Editing a nanobody against a DUF739 family protein

The target, a DUF739 family protein from Actinomycetaceae: MTLCATVGHMETIGTGGFDNANTAIGSVLNQYLFECDITKTHFAQVLNANKSVLSRKLRGRVTWSATEIATAAAFLGLEPNDIMPTMQIDGGKVYWQPAPYKPGYARPRTDLLCPRKDSNLRPTA

The starting nanobody, numbered sequentially like the target: EVQLVESGGGLVQAGGSLRLSCVASGITVSTATLAWYRQPPGNERDWVATIRGDKTRYADSVKGRFTVSRDNAKNTLYLQMNSLEPEDTATYYCWDFENQIWGQGTLVTVSS

The two are predicted to dock like this:
């Protein structure tokens, strides 16, 4: 029932989001990959997927399973809730707000595959 | 209040160029993590490019043709689009990852 979806909901006016939850997940994951210089090839290996499938997941064309979300979070030193989007209803439309991106928060398990230049502490905030 | 306002869209012939602007207020463009997305007619928004500090990354479909830059004095993010093709037709949005807000978008139409 659409009424239950809108009753008691406090709208976030002008907020950004995505039409697709999988795209919102991919957005956050892409951002941590960008920050940590993790290649799609490496991340696909982590998820036990090929690069083509990963590329489609990151664009929201293929779904993310709970296991994949948990694995991605563990690899990045995050919790699953650091990746999971929140549903928002605005004007009768469903939007997916990505998890807050936290610069410098990820601690990827890259010591085996991707060389890192001198490891300096990132700001925790 | 954080605001992002895109401009610079318009009609352009294939092979042409445009520069889009995203004027920001309430954040500092030089330290923010910002991205360009585009939404082709009838499709979902698709990632184009990300910038933070001096680091940039581009979608494969635009690499070599599009360049992100910024003017810190004007608190403005730019997207220089060269060698435009009809498939680049879309509404272009800037996105602030930390505040999770879109601009209103600017329409780019590339005609053959």
């Amino acid at each position: 029932m659409t009424l239950c979806a809108t009753v008691g909901h406090m709208e976030t006016i002008g907020t950004g989001g995505f039409d697709n939850a999988n795209t919102a997940i991919g957005s956050v994951l892409n951002q941590y990959l960008f920050e940590c210089d993790i290649t799609k090839t490496h991340f696909a290996q982590v998820l036990n997927a090929n690069k083509s499938v990963l590329s489609r997941k990151l664009r929201g064309r293929v779904t993310w399973s709970a296991t994949e979300i948990a694995t991605a979070a563990a690899f990045l030193g995050l919790e699953p809730n650091d990746i999971m989007p929140t549903m928002q209803i605005d004007g009768g439309k469903v939007y997916w707000q990505p998890a807050p991106y936290k610069p410098g928060y990820a601690r990827p398990r890259t010591d085996l595959l991707c060389p890192r230049k001198d490891s300096n502490l990132r700001p925790t905030a | 209040e954080v605001q992002l306002v895109e401009s610079g869209g318009g009609l352009v012939q294939a092979g042409g160029s445009l520069r889009l602007s995203c004027v920001a207020s309430g954040i500092t463009v030089s330290t923010a993590t910002l991205a360009w997305y585009r939404q082709p007619p009838g499709n979902e928004r698709d990632w184009v490019a990300t910038i933070r500090g001096d680091k940039t990354r581009y979608a494969d479909s635009v690499k070599g043709r599009f360049t992100v830059s910024r003017d810190n004095a004007k608190n403005t993010l730019y997207l220089q689009m060269n060698s435009l093709e009809p498939e680049d037709t879309a509404t272009y949005y800037c996105w602030d990852f930390e505040n999770q807000i879109w601009g209103q978008g600017t329409l780019v139409t590339v005609s053959s």

The structures and binding effects described here are plausible, but they are computed predictions, not measurements.

Trial 1. The starting nanobody, the first baseline, receives K55F/Q100Y. Its K55, in CDR2, forms a salt bridge with target D37 and hydrogen bonds to the backbone of target F34 and E35. Its Q100, in CDR3, hydrogen-bonds to target G16, Q97, P98 and A99. When the pair is modeled, the complex is greatly destabilized, and no reliable binding geometry emerges. Phenylalanine cannot reproduce lysine's polar bonds, a likely cost.

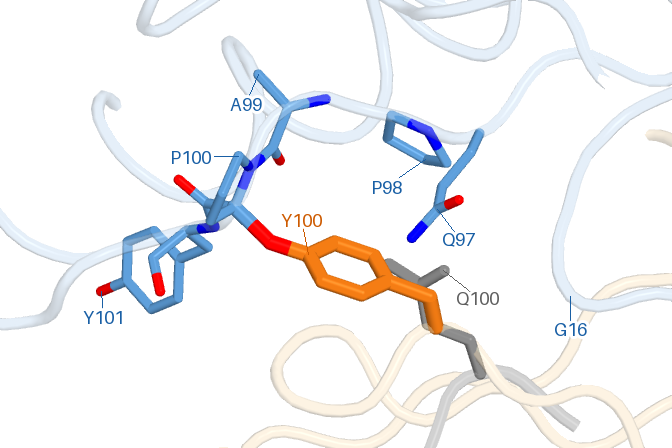
Q100Y beside target G16 and Q97 to Y101, with the old side chain gray, the new one orange and target residues blue. Here and below, any dashes link polar atoms that lie close in one sampled model; the text goes by what most predictions agree on, which may be fewer bonds.

Trial 2. R57S/Q100K alters the binder's CDR2 arginine, which lies against target F34, and the hydrogen-bonding Q100. Once these edits are introduced, the predicted interaction weakens sharply. The binder's placement becomes uncertain, so no contacts show which edit matters.

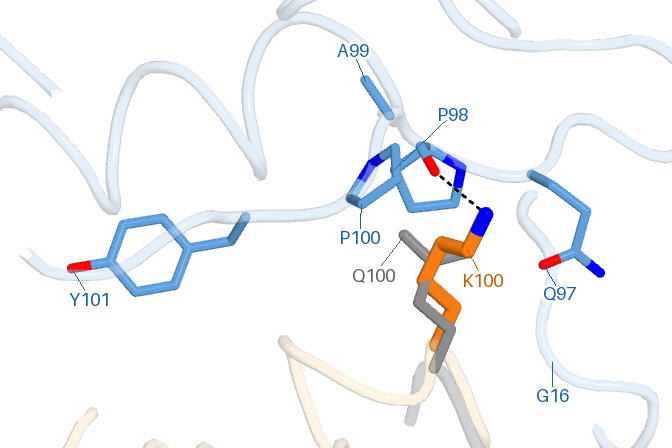
Q100K near target G16, Q97, P98 and A99.

Trial 3. T50Y/F97H replaces binder T50, in CDR2 against target F34, and binder F97, in CDR3 against target Q31. The prediction for this pair: probable severe impairment, without a dependable model of the complex. Tyrosine may crowd a space suited to threonine, or the more polar histidine may cover the target less well.

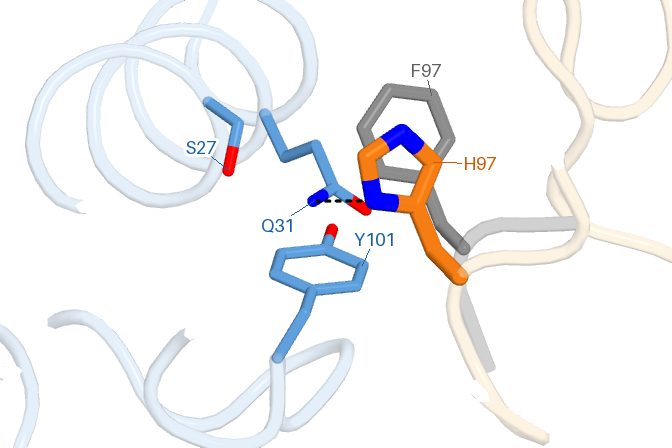
F97H with target S27, Q31 and Y101.

Trial 4. K55F/E98L removes the binder lysine paired with target D37 and the CDR3 glutamate touching target P103. The resulting nanobody is predicted to be a far looser binder than the baseline, with no settled position. K55F has now appeared in two unfavorable pairs, which casts suspicion on losing its charge and hydrogen bonds without proving the point.

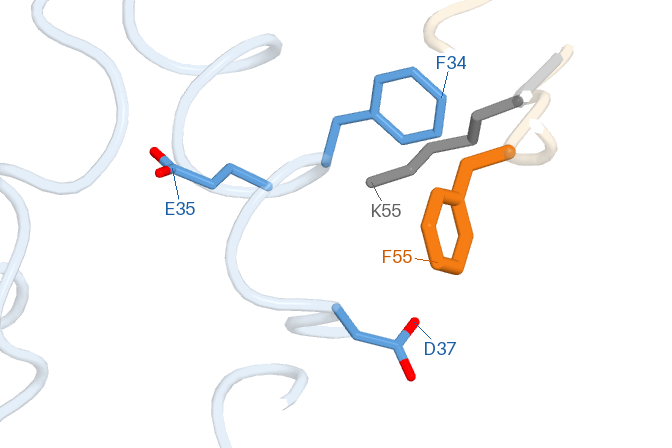
K55F facing target F34, E35 and D37.

Trial 5. R52A/R57Y exchanges two CDR2 arginines that both rest against target F34. The change hurts predicted binding badly, and the complex cannot be modeled with confidence. Alanine removes most of one side chain while tyrosine puts a rigid ring in place of the other, so lost contact and crowding are both possible.

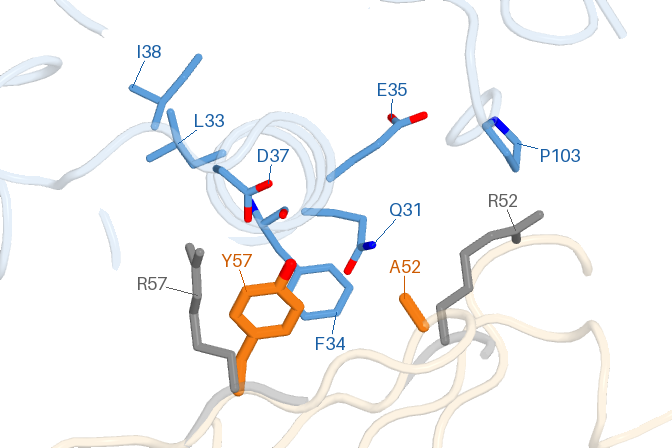
R52A/R57Y laid onto the baseline's pose, near target F34, D37 and P103.

Trial 6. F97L/E98G changes neighboring CDR3 residues that touch target Q31 and P103, respectively. When this is modeled, the complex is heavily destabilized and has no trustworthy arrangement. Both edits shrink the available contact surface, and glycine may also make the loop too flexible.

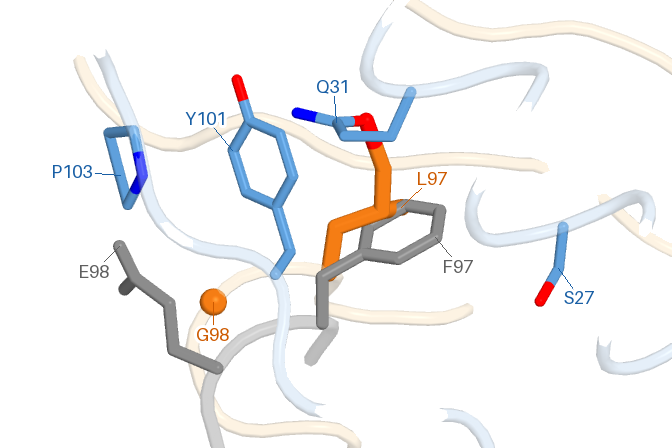
F97L/E98G with target S27, Q31, Y101 and P103.

Trial 7. R57K/I101P edits binder R57, against target F34, and CDR3's I101, which only grazes target G14 and G16. Once the pair is introduced, the computed interaction weakens drastically, leaving the binder without a clear placement. Proline is the likelier cause, since it restricts the backbone and removes an amide hydrogen, whereas lysine resembles arginine.

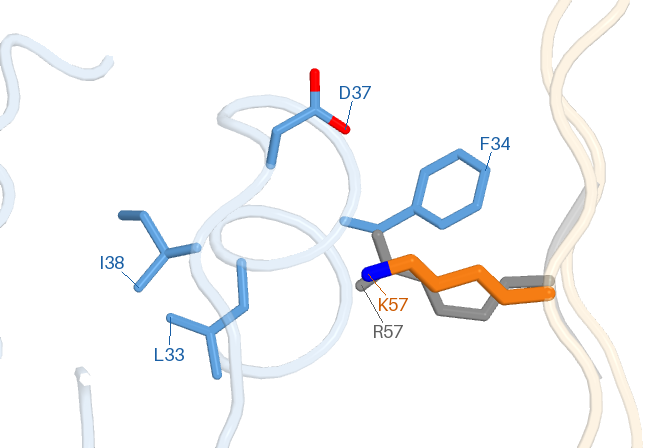
R57K beside target L33, F34, D37 and I38.

Trial 8. R57Y/W95L combines an edit facing target F34 with one at the binder's CDR3 tryptophan, which contacts target G16 and P98. The modeled effect: probable major impairment, with no credible docking. Glycine and proline offer surfaces that a broad ring covers well, and leucine may fall short, although R57Y was also in an earlier unfavorable pair.

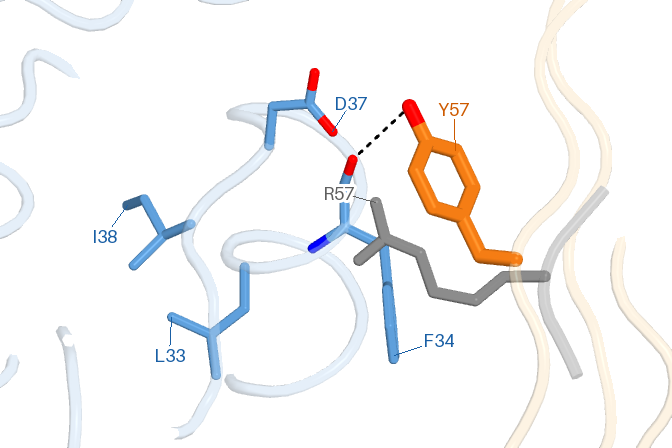
R57Y beside target L33, F34, D37 and I38.

Trial 9. R57K/Q100T revisits binder R57, at target F34, and binder Q100, bonded to target G16, Q97, P98 and A99. The result is predicted to be a far tighter binder, and it becomes the baseline. Binder K57 still touches target F34. Binder T100 gives up the hydrogen bonds to target G16, P98 and A99, but bonds to target Q97 and sits against target P98 and P100. Binder F97 gains a backbone-to-backbone hydrogen bond with target Y101, which binder E98 now touches too, while binder K55 loses its bond to the target F34 backbone. A resettled CDR3 plausibly explains the gain, though neither edit is isolated.

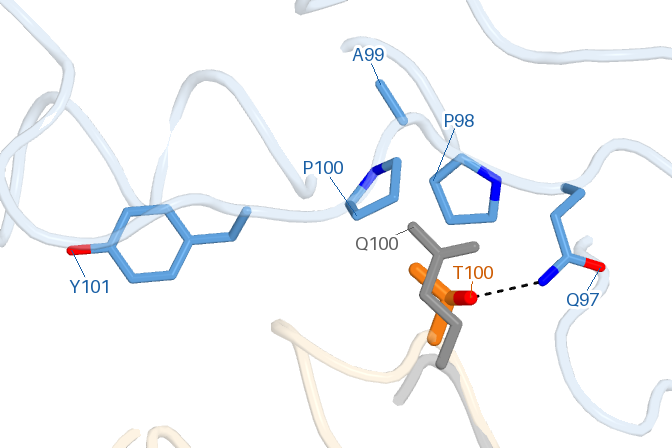
Q100T along target Q97 to Y101.

Trial 10. T56R/T100Q changes CDR2's T56, which just brushes target F34, and returns binder T100, against target Q97, P98 and P100, to glutamine. The change hurts predicted binding greatly. Binder R56 remains peripheral, and binder Q100 recovers its bonds to the target P98 and A99 backbone. However, binder F97 loses its bond to target Y101 and its contact with target S27, and binder E44 approaches the like-charged target D19. The seating of CDR3 may matter more than the bonds regained.

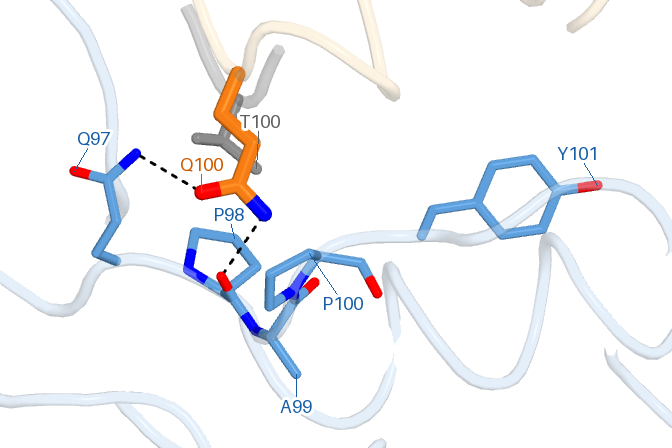
T100Q along target Q97 to Y101.

Trial 11. K57I/T100A replaces the binder lysine at target F34 and the threonine bonded to target Q97. When these edits are modeled, the complex is strongly destabilized and its geometry is unresolved. Alanine lacks threonine's hydroxyl and some of its bulk, which may matter, but the branched isoleucine could also fit poorly.

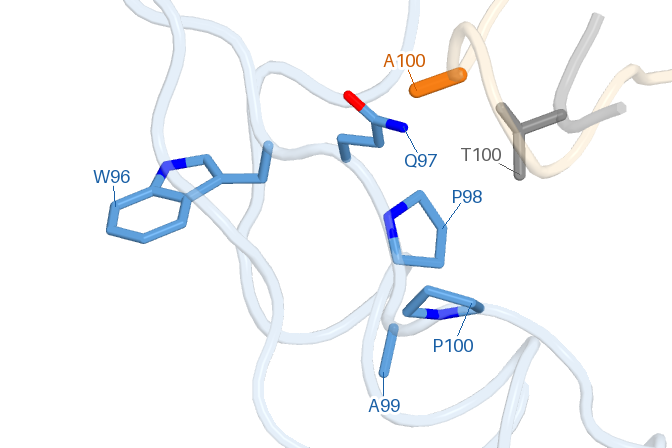
T100A near target W96 to P100.

Trial 12. T50K/T100S alters two binder threonines, one against target F34 and the other against target Q97, P98 and P100. Once they are replaced, the predicted interaction weakens steeply, and no convincing complex forms. Serine keeps the hydroxyl, so the long, charged lysine at position 50 seems the more disruptive edit, though this is only inference.

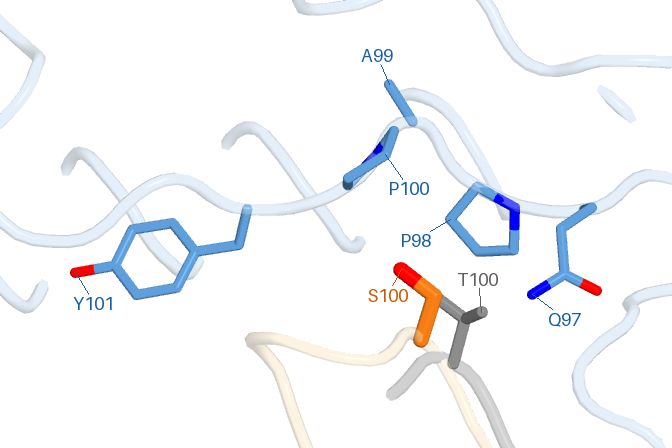
T100S along target Q97 to Y101.

Trial 13. K57T/T100L again edits the binder residues at target F34 and Q97. The computed verdict: probable severe impairment. Binder T57 keeps touching target F34, and binder L100 lies against target Q97 and P98 but makes no hydrogen bond. Binder F97 also loses its backbone bond to target Y101. A new salt bridge from binder D46 to target R59 apparently cannot offset these polar losses.

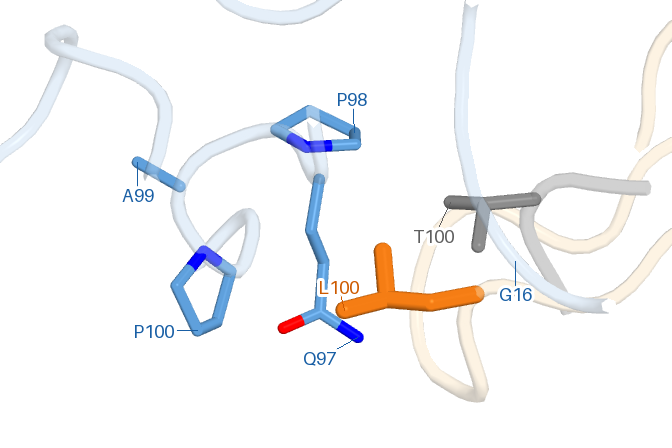
T100L with target G16 and Q97 to P100.

Trial 14. T33S/K57A trims CDR1's T33, which touches target Q31 and Y101, and binder K57, at target F34. The resulting nanobody is predicted to bind more tightly and becomes the baseline. Binder S33 retains only the target Y101 contact, and binder A57 still reaches target F34. Binder D46 pairs with target R59, binder K55 regains its bond to the target F34 backbone, and binder T100 gains a backbone bond with target G16 while leaving target P98. The smaller side chains may let the surfaces settle together, and position 57 evidently can do without a charge.

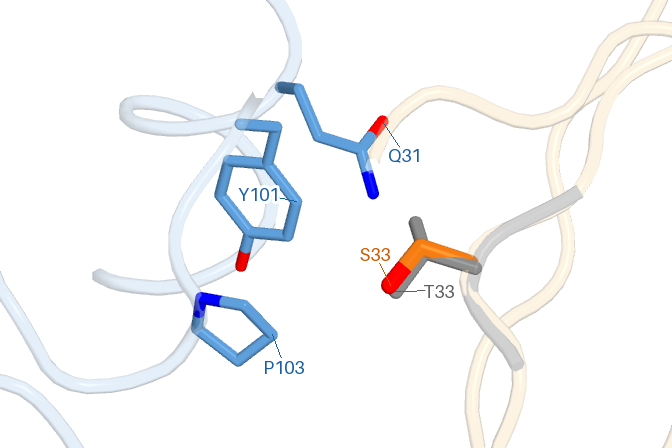
T33S near target Q31, Y101 and P103.

Trial 15. W95E/T100L replaces binder W95, now covering target G16, F18 and P98, and binder T100, bonded to target G16 and Q97. The change hurts expected binding severely, and the binder finds no reliable position. Glutamate would put a charge against a largely nonpolar patch, while leucine's side chain cannot hydrogen-bond, so both may contribute.

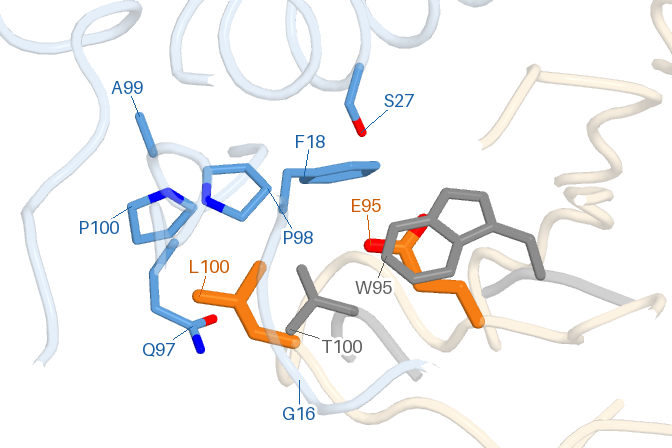
W95E/T100L with target G16, F18, Q97 and P98.

Trial 16. K55R/E98D preserves the charges of binder K55, paired with target D37, and binder E98, against target Y101 and P103. When the pair is modeled, the complex is greatly destabilized. Binder R55 reproduces lysine's contacts, but binder D98 leaves target P103 and hardly reaches target Y101. Binder S33, T50 and W95 lose contact with target Y101, F34 and G16, respectively. Aspartate may simply be too short, although arginine could also shift the fit.

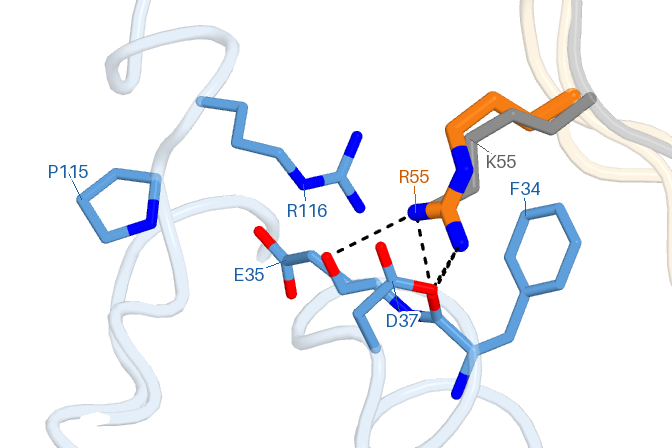
K55R facing target F34, E35 and D37.

Trial 17. T100R/I101R changes binder T100, bonded to target G16 and Q97, and binder I101, which touches target G14. Once these edits are introduced, the predicted interaction strengthens, and this design becomes the baseline. Binder R100 gives up the target G16 bond but lies along target Q97, P98 and P100, hydrogen-bonding to Q97 and the P98 backbone. Binder R101 only skims target T15, while binder W102 gains contact and a backbone bond with that residue. Binder E44 forms a salt bridge with target R61. Arginine's long stem and polar tip may suit this proline-rich stretch, but the edits share the credit.

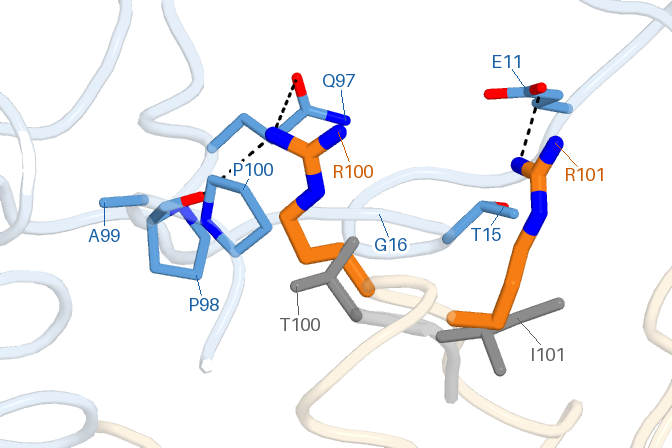
T100R/I101R with target T15, G16 and Q97 to P100.

Trial 18. F97L/R101N edits binder F97, which contacts target S27, Q31 and Y101, and binder R101, lightly touching target T15. The prediction: probable impairment. Binder L97 still touches target Q31 and Y101 but loses target S27 and the backbone bond to Y101. Binder N101 makes no lasting contact, and binder W102 loses its hold on target T15. Both edits plausibly loosen this end of the interface.

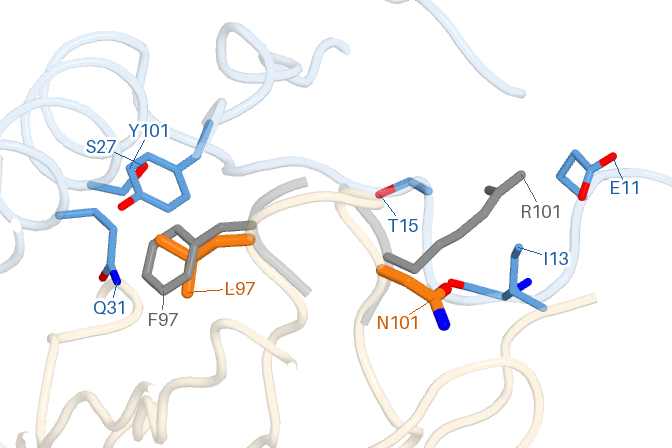
F97L/R101N with target T15, S27, Q31 and Y101.

Trial 19. R52E/F97I reverses the charge of binder R52, now against target P103, and replaces binder F97, at target S27, Q31 and Y101. The result is predicted to be a far looser binder, with no dependable pose. Isoleucine may fill the ring's space poorly, and the effect of the charge reversal cannot be separated from this.

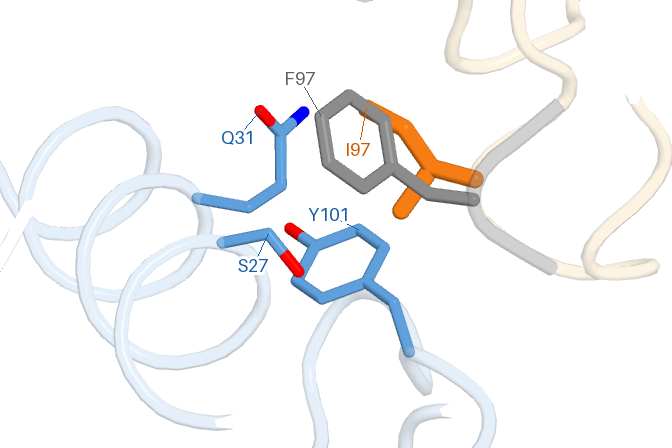
F97I laid onto the baseline's pose, with target S27, Q31 and Y101.

The best design overall comes from trial 17. It carries T33S/R57A/Q100R/I101R relative to the start, has a confidently modeled interface and is predicted to bind far better.

Its sequence: EVQLVESGGGLVQAGGSLRLSCVASGITVSTASLAWYRQPPGNERDWVATIRGDKTAYADSVKGRFTVSRDNAKNTLYLQMNSLEPEDTATYYCWDFENRRWGQGTLVTVSS

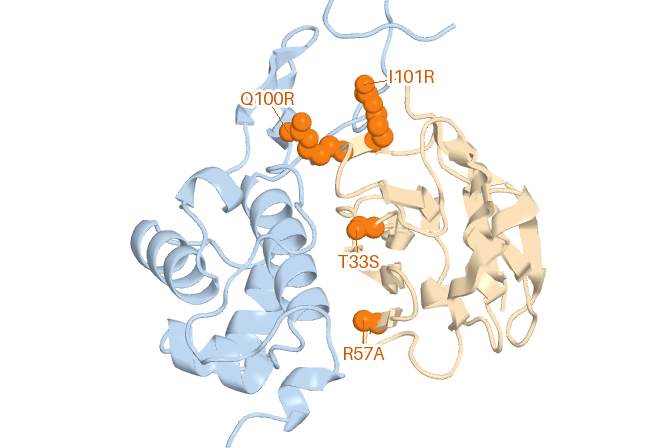
The whole final complex, with the target pale blue, the binder pale orange and side chains that differ from the start as orange spheres.

The predictions favor a binder that covers the target's glycine- and proline-rich stretches with aromatic side chains and backbone hydrogen bonds. Binder W95, W102 and Y37 surround target F18, with the tryptophans also meeting target G16. Binder F97 spans target S27, Q31 and Y101, and its backbone bond to Y101 is present in every improved design. Position 98 appears to need glutamate's reach toward target Y101 and P103. Position 100 does best with threonine or arginine, which combine a bond to target Q97 with contact on target P100, though polarity alone is not enough.

Around target F34, the predictions favor a compact T50 and a K55 that pairs with target D37, while alanine suffices at binder position 57 and serine at 33. The framework's acidic E44 and D46 complement target R61 and R59. Designs fare worse with the rings at binder 95 or 97 removed, large residues at 50, phenylalanine at 55, tyrosine at 57, a shortened 98, nonpolar residues at 100 or proline at 101. Because every edit comes in a pair, these are tendencies in the predictions rather than isolated effects.